# Mutations in a minibinder against an archaeal Fic family protein

The target is a Fic family protein from Archaea, possibly a single domain of it.

Target sequence: MAFIEKQKHGAHTYYYLVKSFRVSPTKVKKVRIFLGPIVPPREKLQELLVEIEKKAPKPYSAEHLEVDLAEQLEDLRASAVIFKSFPEDAIPKDFVIRFTYNSNAIEGNPLTLRETALVLADKIAPQGTGTDSVIEAINGKDAWDFAQANRGQLSEAFVKKLQYHVTKNTACRIQGEYRDSQVGITGSEWRPPSPLHVPKQMKGMCAEYSKKRKKLHPIELAAWLHNRFVQIHPFTDGNGRTARLILNWILIKNRFPPVIIYVKNKQEYYSAIEAGDAGDNKPFANFLGRQLVGQYTLRSETER

Starting binder sequence: DSFESYFLMFAFANVMVKLIKLYEAGKMTDEDIKEVMELYREFVEVIKNHDQEKMLEVAKELREAYLRIAQ

Folding the sequences together gives this model.
């Protein structure tokens, strides 16, 4: 049950809207919204009650996250309740342009950030660029919108349609369906499953996601799915871009702000994923958490 | 409206969450609370005006207050 908590500090009184949530068999977590020195009118409190319920923490299991990082991540998630007026369509177009640029650049698309912005904002195809590079930028926006429109659960249909949006109108041989050929990764000992096993493993991944989302911290869940998806490598092309779109879908669905994996951090990103090939999801979970905290932390002047 | 404004809202809110924890631990004076409340009210007004330069200034003032109180 939610209640108004009165806190005294000397001569001053301040108010919070508070609700307790059980986050483990042994722990209860209180979610608070700071109200200030005056209790808001009832209409405002009703809006805040809706917000506090939307911001409820998931049952907490942070086995794979460093303790200090898990705490910082919960602070970041709690930040979303400080301002009731965050727009429902809070993700700015500029973010999607930056996300698309970096995600495509990781995969070798040579468009610059400025060229990507011209394509997405002004619908201008830069001269001297390959047709697929421009199409991949256009597709990044379409794929983002498709992903964020999914109010349901993870499913094979969602994943296939998302990959279709990532690869449509490119030279990708198979769009919206699983690969029909064996693949290897140059420079990696990881061998993805044979194409005959991909459908069963993708079905298993989606089923396991449904179980784990009830138990894991959202960052651990996002990291686990990302590692599992890239290990299966279910498509002929667009696996990395599709995986990063699903990652942000999980984050936003769990009230985190979205994250950009920057192309300049590509080597650290790949190293963290490689640990998942050996069954260790901790490096990627902590990499992802550090990226999130770092991207939304205001630095002091000495840290600039 | 833009990513910079979106970032500044989250950065400011994150410092507020940390200050609320310090308040709950009894580490804030009445003067500290008054300062933080004034910065919060100012930031809410600055959001309405979409003034990114002022948003950054107020967020920095809040972070400086946090660093002083947390030491």
């Amino acid at each position: 049950m939610a209640f108004i908590e009165k806190q005294k500090h000397g001569a001053h009184t301040y108010y919070y809207l508070v609700k307790s949530f059980r986050v483990s068999p042994t722990k209860v977590k209180k979610v608070r919204i700071f109200l200030g020195p005056i209790v808001p009118p009832r209409e405002k409190l009703q809006e805040l009650l809706v917000e506090i319920e939307k911001k409820a923490p998931k049952p907490y299991s942070a086995e794979h996250l460093e303790v200090d990082l898990a705490e910082q991540l919960e602070d970041l998630r709690a930040s979303a309740v400080i301002f009731k007026s965050f727009p429902e369509d809070a993700i700015p177009k500029d973010f999607v342009i930056r996300f698309t640029y970096n995600s495509n650049a990781i995969e070798g698309n040579p468009l610059t950030l400025r060229e990507t912005a011209l394509v997405l904002a002004d619908k201008i195809a830069p001269q001297g660029t390959g047709t697929d590079s421009v199409i991949e930028a256009i597709n990044g926006k379409d794929a983002w919108d498709f992903a964020q429109a999914n109010r349901g659960q993870l499913s094979e249909a969602f994943v296939k349609k998302l990959q279709y949006h990532v690869t449509k109108n490119t030279a990708c041989r198979i769009q919206g369906e699983y690969r029909d050929s064996q693949v290897g990764i140059t420079g990696s000992e990881w061998r993805p499953p044979s194409p005959l096993h991909v459908p069963k493993q993708m079905k298993g991944m989606c089923a396991e996601y449904s179980k784990k989302r009830k138990k894991l911290h959202p960052i651990e869940l996002a990291a686990w799915l990302h590692n599992r998806f890239v290990q299966i490598h279910p498509f002929t092309d667009g696996n990395g871009r599709t995986a990063r779109l699903i990652l942000n879908w999980i984050l936003i669905k769990n009230r985190f702000p979205p994250v950009i994996i920057y192309v300049k951090n590509k080597q650290e990103y790949y190293s963290a994923i490689e640990a998942g090939d050996a069954g260790d999801n901790k490096p990627f979970a902590n990499f992802l958490g550090r990226q999130l905290v770092g991207q939304y932390t205001l630095r002091s002047e000495t840290e600039r | 409206d833009s990513f910079e404004s979106y970032f500044l809202m989250f950065a400011f809110a994150n410092v507020m969450v940390k200050l609320i924890k310090l308040y709950e631990a009894g580490k804030m004076t009445d003067e500290d609370i008054k300062e933080v409340m004034e910065l919060y009210r100012e930031f809410v007004e600055v959001i309405k005006n979409h003034d990114q330069e002022k948003m950054l200034e107020v967020a920095k003032e809040l972070r400086e207050a946090y660093l002083r109180i947390a030491q």

All structures and binding effects here are model predictions, and experiments might show otherwise.

## 1. E24D and D30S

Binder E24, in helix 1, grazes target R32, while D30, in helix 2, rests against target H9. The double mutation leaves predicted binding essentially unchanged, so the starting sequence remains the working design. Neither shorter side chain holds a steady contact, which suggests that the original contacts contribute little.

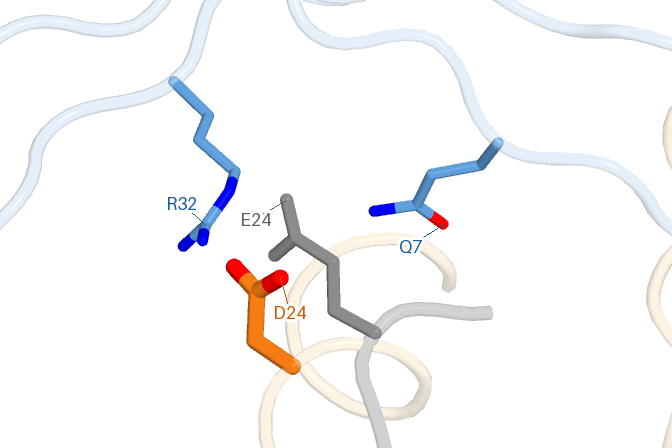
E24D near target Q7 and R32, with the old side chain gray, the new one orange and target residues blue. Dashes in these pictures mark polar contacts in a single prediction; the text follows the consensus of the predictions, so the two can differ.

## 2. F3W and D30L

In helix 1, binder F3 lies against target F95, and D30 again starts beside target H9. This mutant is expected to reduce affinity and is set aside. W3 touches target D94, F95, R98 and Y296, whereas L30 has no lasting partner. The wider contacts do not explain the decline, and neither mutation is tested alone.

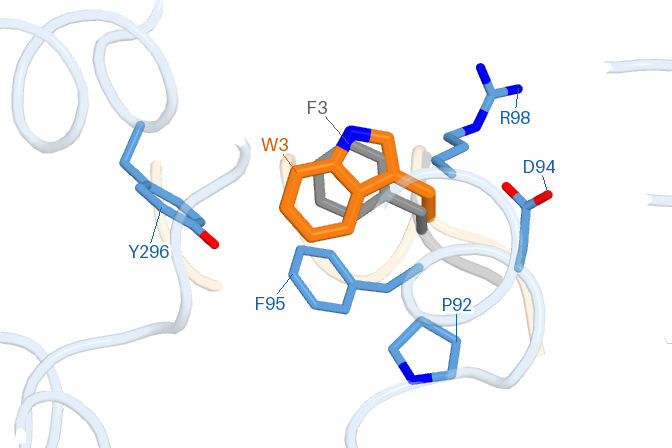
F3W with target P92, D94, F95, R98 and Y296.

## 3. A13T and K21L

Both positions lie in binder helix 1, where A13 nestles against target S79, I82 and F83, and K21 forms salt bridges with target E71 and D75. The pair is predicted to weaken binding greatly and is dropped. No reliable bound structure emerges. Crowding by the branched threonine, loss of the salt bridges, or both could be responsible.

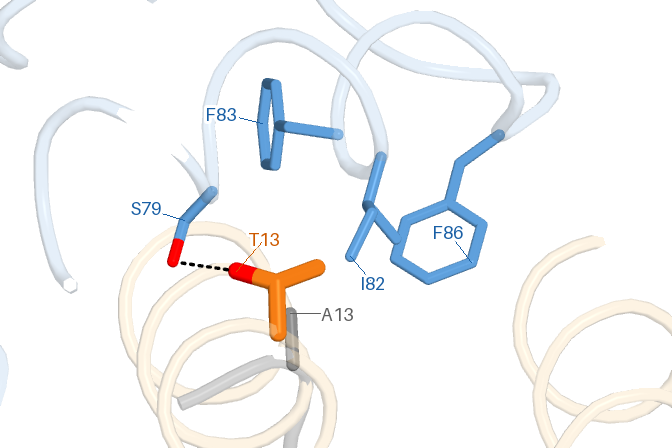
The A13T site with target S79, I82, F83 and F86.

## 4. M28Y

Binder M28 occupies a loop and makes no persistent target contact. A large reduction in affinity is expected with tyrosine, so methionine stays. The mutant cannot be placed on the target with confidence, and the contacts offer no explanation.

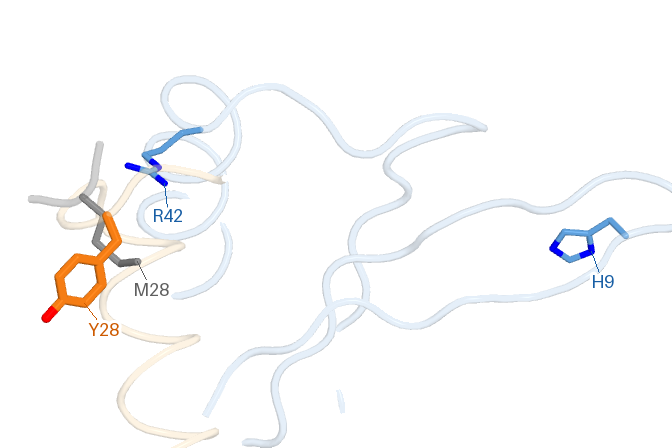
The M28Y site with target H9 and R42.

## 5. S2L

Near the binder's N terminus, S2 only brushes target P92. Predicted affinity holds about level, and the mutation is not kept. L2 makes a backbone hydrogen bond to target D94, apparently with little net benefit.

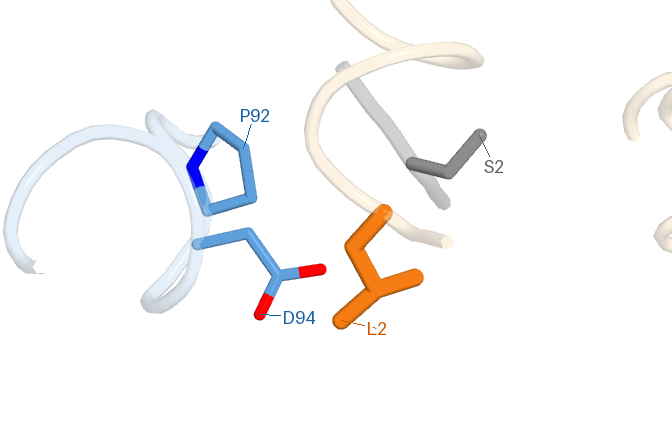
S2L beside target P92 and D94.

## 6. F10W

Binder F10, in helix 1, sits among target S79, A80, F86, P257 and Y296. Tryptophan is predicted to strengthen binding, and F10W enters the working design. W10 keeps those neighbors and also reaches target L76 and F256. The larger indole ring probably fills this mostly hydrophobic pocket more completely.

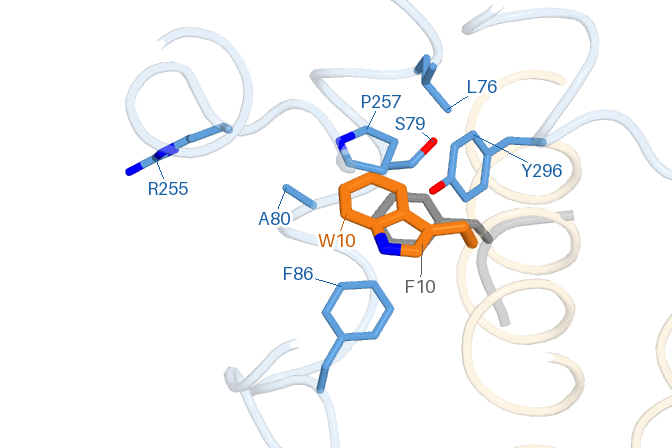
F10W among target L76, S79, A80, F86, P257 and Y296.

## 7. R63K

From helix 3, binder R63 hydrogen-bonds to the backbone of target L298, touches L298 and S300, and forms a salt bridge with E303. Lysine is expected to make little difference to affinity, and arginine is retained. K63 preserves only the salt bridge, suggesting that the other arginine contacts are dispensable.

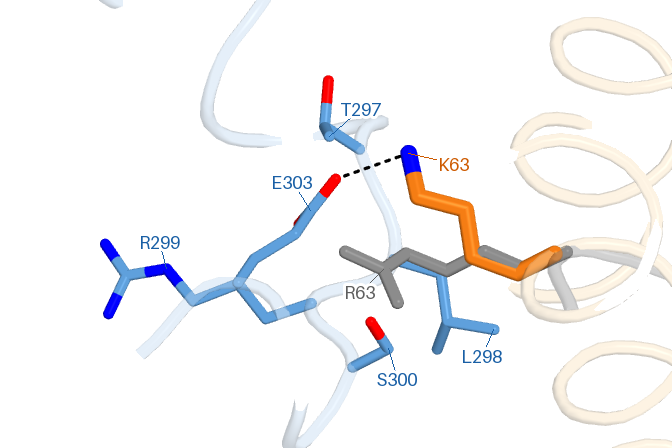
R63K with target L298, R299, S300 and E303.

## 8. F3S and D30W

In the working design, binder F3 contacts target D94, F95 and R98, and D30 pairs with target R42. No appreciable change in binding is predicted, and neither mutation is adopted. The binder shifts, S3 hydrogen-bonds to target D94 and R98, and W30 finds no stable contact. Binder Y6 and F7 now meet target F95, perhaps compensating for the missing ring.

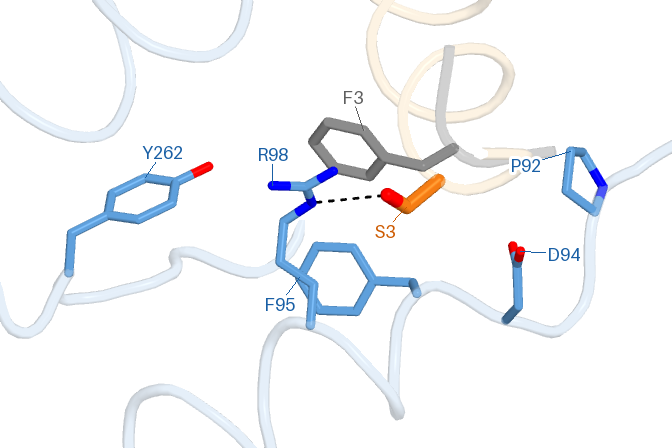
F3S with target P92, D94, F95, R98 and Y262.

## 9. D1M

The binder's first residue, D1, lightly touches target D94. Methionine is expected to enhance affinity and is carried forward. It only skims target E88, A90 and P92, but binder F3 gains target I260, and Y6 and W10 gain target F83, while some other contacts with I82 and F83 lapse. The benefit may come from this repacking or from removing a negative charge near acidic target residues.

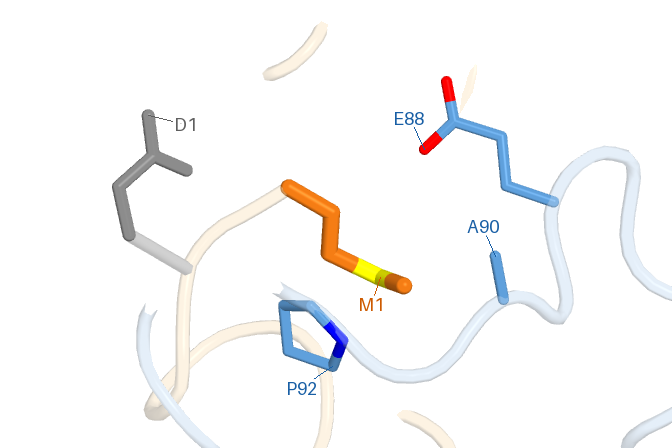
D1M near target E88, A90 and P92, with the old binder laid onto the new pose.

## 10. F7Q and N14Y

In helix 1, binder F7 lies along target Q295 through L298, and N14 hydrogen-bonds to target S79. Together the mutations are predicted to strengthen binding, and both join the working design.

Binder Q7 hydrogen-bonds to the backbone of target Q295 and leans on Y296. Binder Y14 keeps a backbone hydrogen bond to target S79 while covering Q72, D75, L76 and T297. Between them, binder A11 gains a backbone-to-backbone hydrogen bond with target Y296. Added aromatic packing and better satisfied backbone groups plausibly help, although neither mutation can be credited separately.

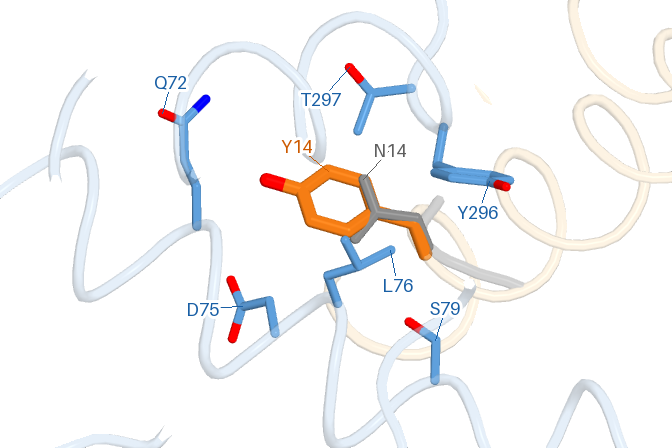
N14Y among target Q72, D75, L76, S79, Y296 and T297.

## 11. E24N

Binder E24 now hydrogen-bonds to the backbone of target A2 and pairs with K19, but also lies near the like-charged target E53. With asparagine, expected affinity is much the same, so glutamate stays. N24 has no steady contact; the lost attraction and the relieved repulsion may roughly cancel.

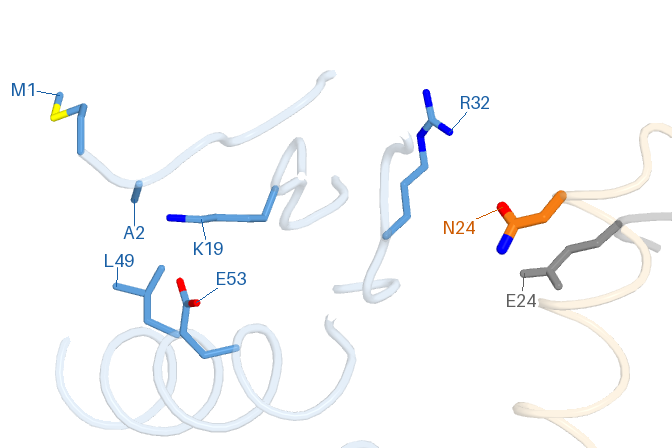
E24N near target A2, K19 and E53.

## 12. I47M

In helix 2, binder I47 presses against target F86 and P87. The mutation is predicted to be about neutral for binding and is not retained. M47 touches the same residues, so this target loop seems to accept either a branched or a flexible hydrophobic side chain.

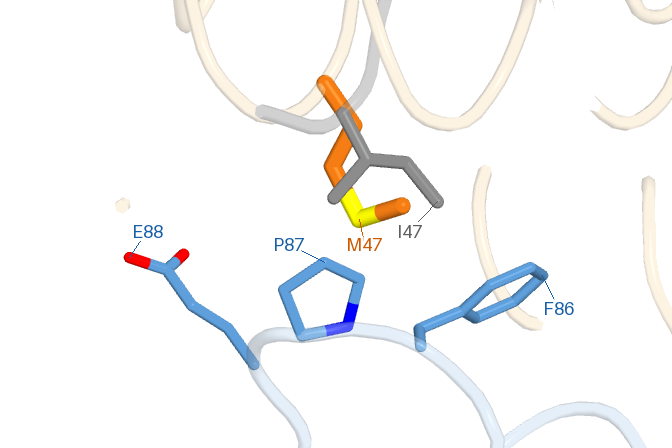
I47M beside target F86, P87 and E88.

## 13. Y23L

Binder Y23, in helix 1, makes only glancing contact with target Q46 and L49. Predicted binding scarcely moves, and the working design stands. L23 makes no sustained contact, implying that the aromatic ring adds little here.

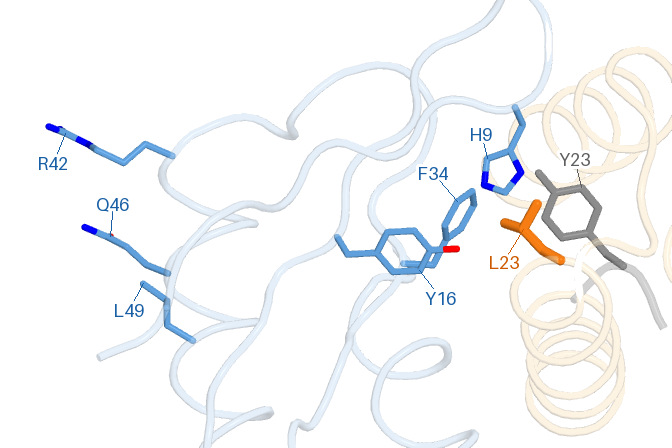
Y23L with target R42, Q46 and L49.

## 14. H50R

Binder H50, in a loop, hydrogen-bonds to target E88. Arginine is expected to leave affinity about where it is, so histidine remains. R50 forms a salt bridge with the same glutamate, an attraction possibly offset by the cost of desolvating and ordering a long, charged side chain.

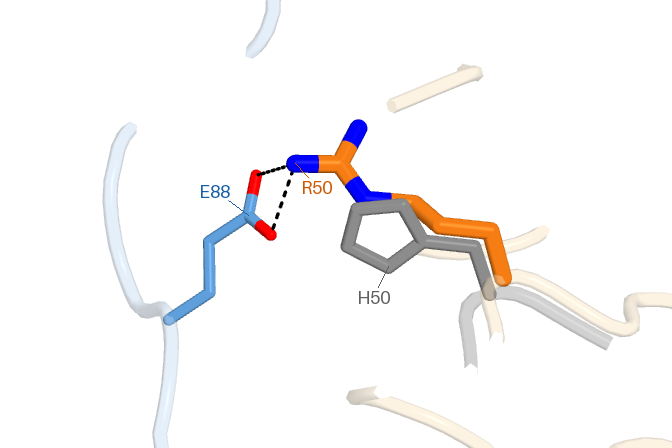
H50R beside target E88.

## 15. F3H and A13W

Binder F3 contacts target D94, F95, R98, I260 and Y296, while A13 faces target S79, I82, F83 and F86. This mutant is predicted to weaken binding sharply and is discarded. H3 loses target I260 and Y296. W13 keeps alanine's neighbors, but binder M9 and F12 lose target F86. The indole may crowd a snug site, and histidine may pack less well; their shares cannot be separated.

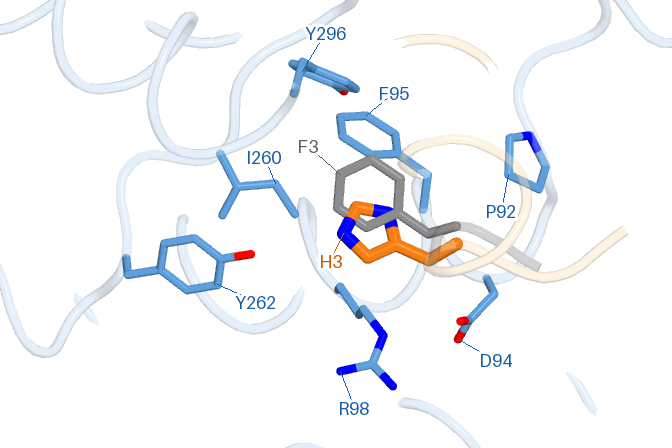
F3H with target D94, F95, R98, I260 and Y296.

## Final design and target preferences

The best design is mutant 10, which carries D1M, F7Q, F10W and N14Y and is predicted to bind far more strongly than the starting design.

Final binder sequence: MSFESYQLMWAFAYVMVKLIKLYEAGKMTDEDIKEVMELYREFVEVIKNHDQEKMLEVAKELREAYLRIAQ

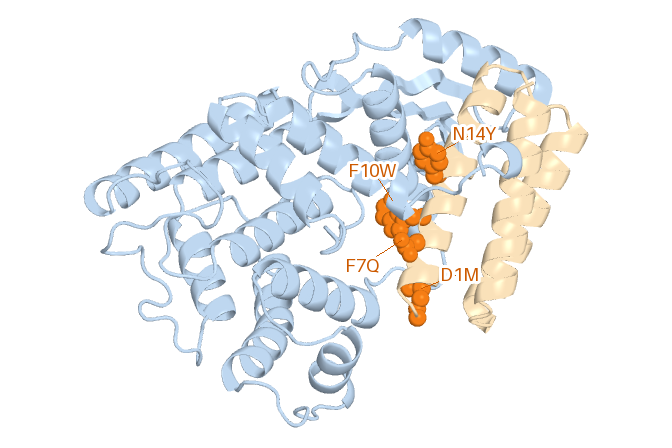
The final complex, with the target pale blue, the binder pale orange and side chains that differ from the start as orange spheres.

The predictions favor an interface carried by binder helix 1. Position 10 suits a large aromatic in the pocket lined by target L76, F256, P257 and Y296. A hydrogen-bonding glutamine at binder position 7 and a tyrosine at 14 are favored together, and methionine is preferred to aspartate at 1. In support, binder F3 and Y6 supply aromatic packing around target F95 and P92, K18 and K21 offer positive charge to target D75, and hydrophobic helix 2 residues cover target F86 and P87.

The substitutions tried at binder positions 2, 23, 24, 47, 50 and 63 make little predicted difference. The predictions disfavor tyrosine at 28 and the pairing of F3W with D30L. They also caution against enlarging binder A13 or removing the charge of K21, although that evidence comes only from double mutants.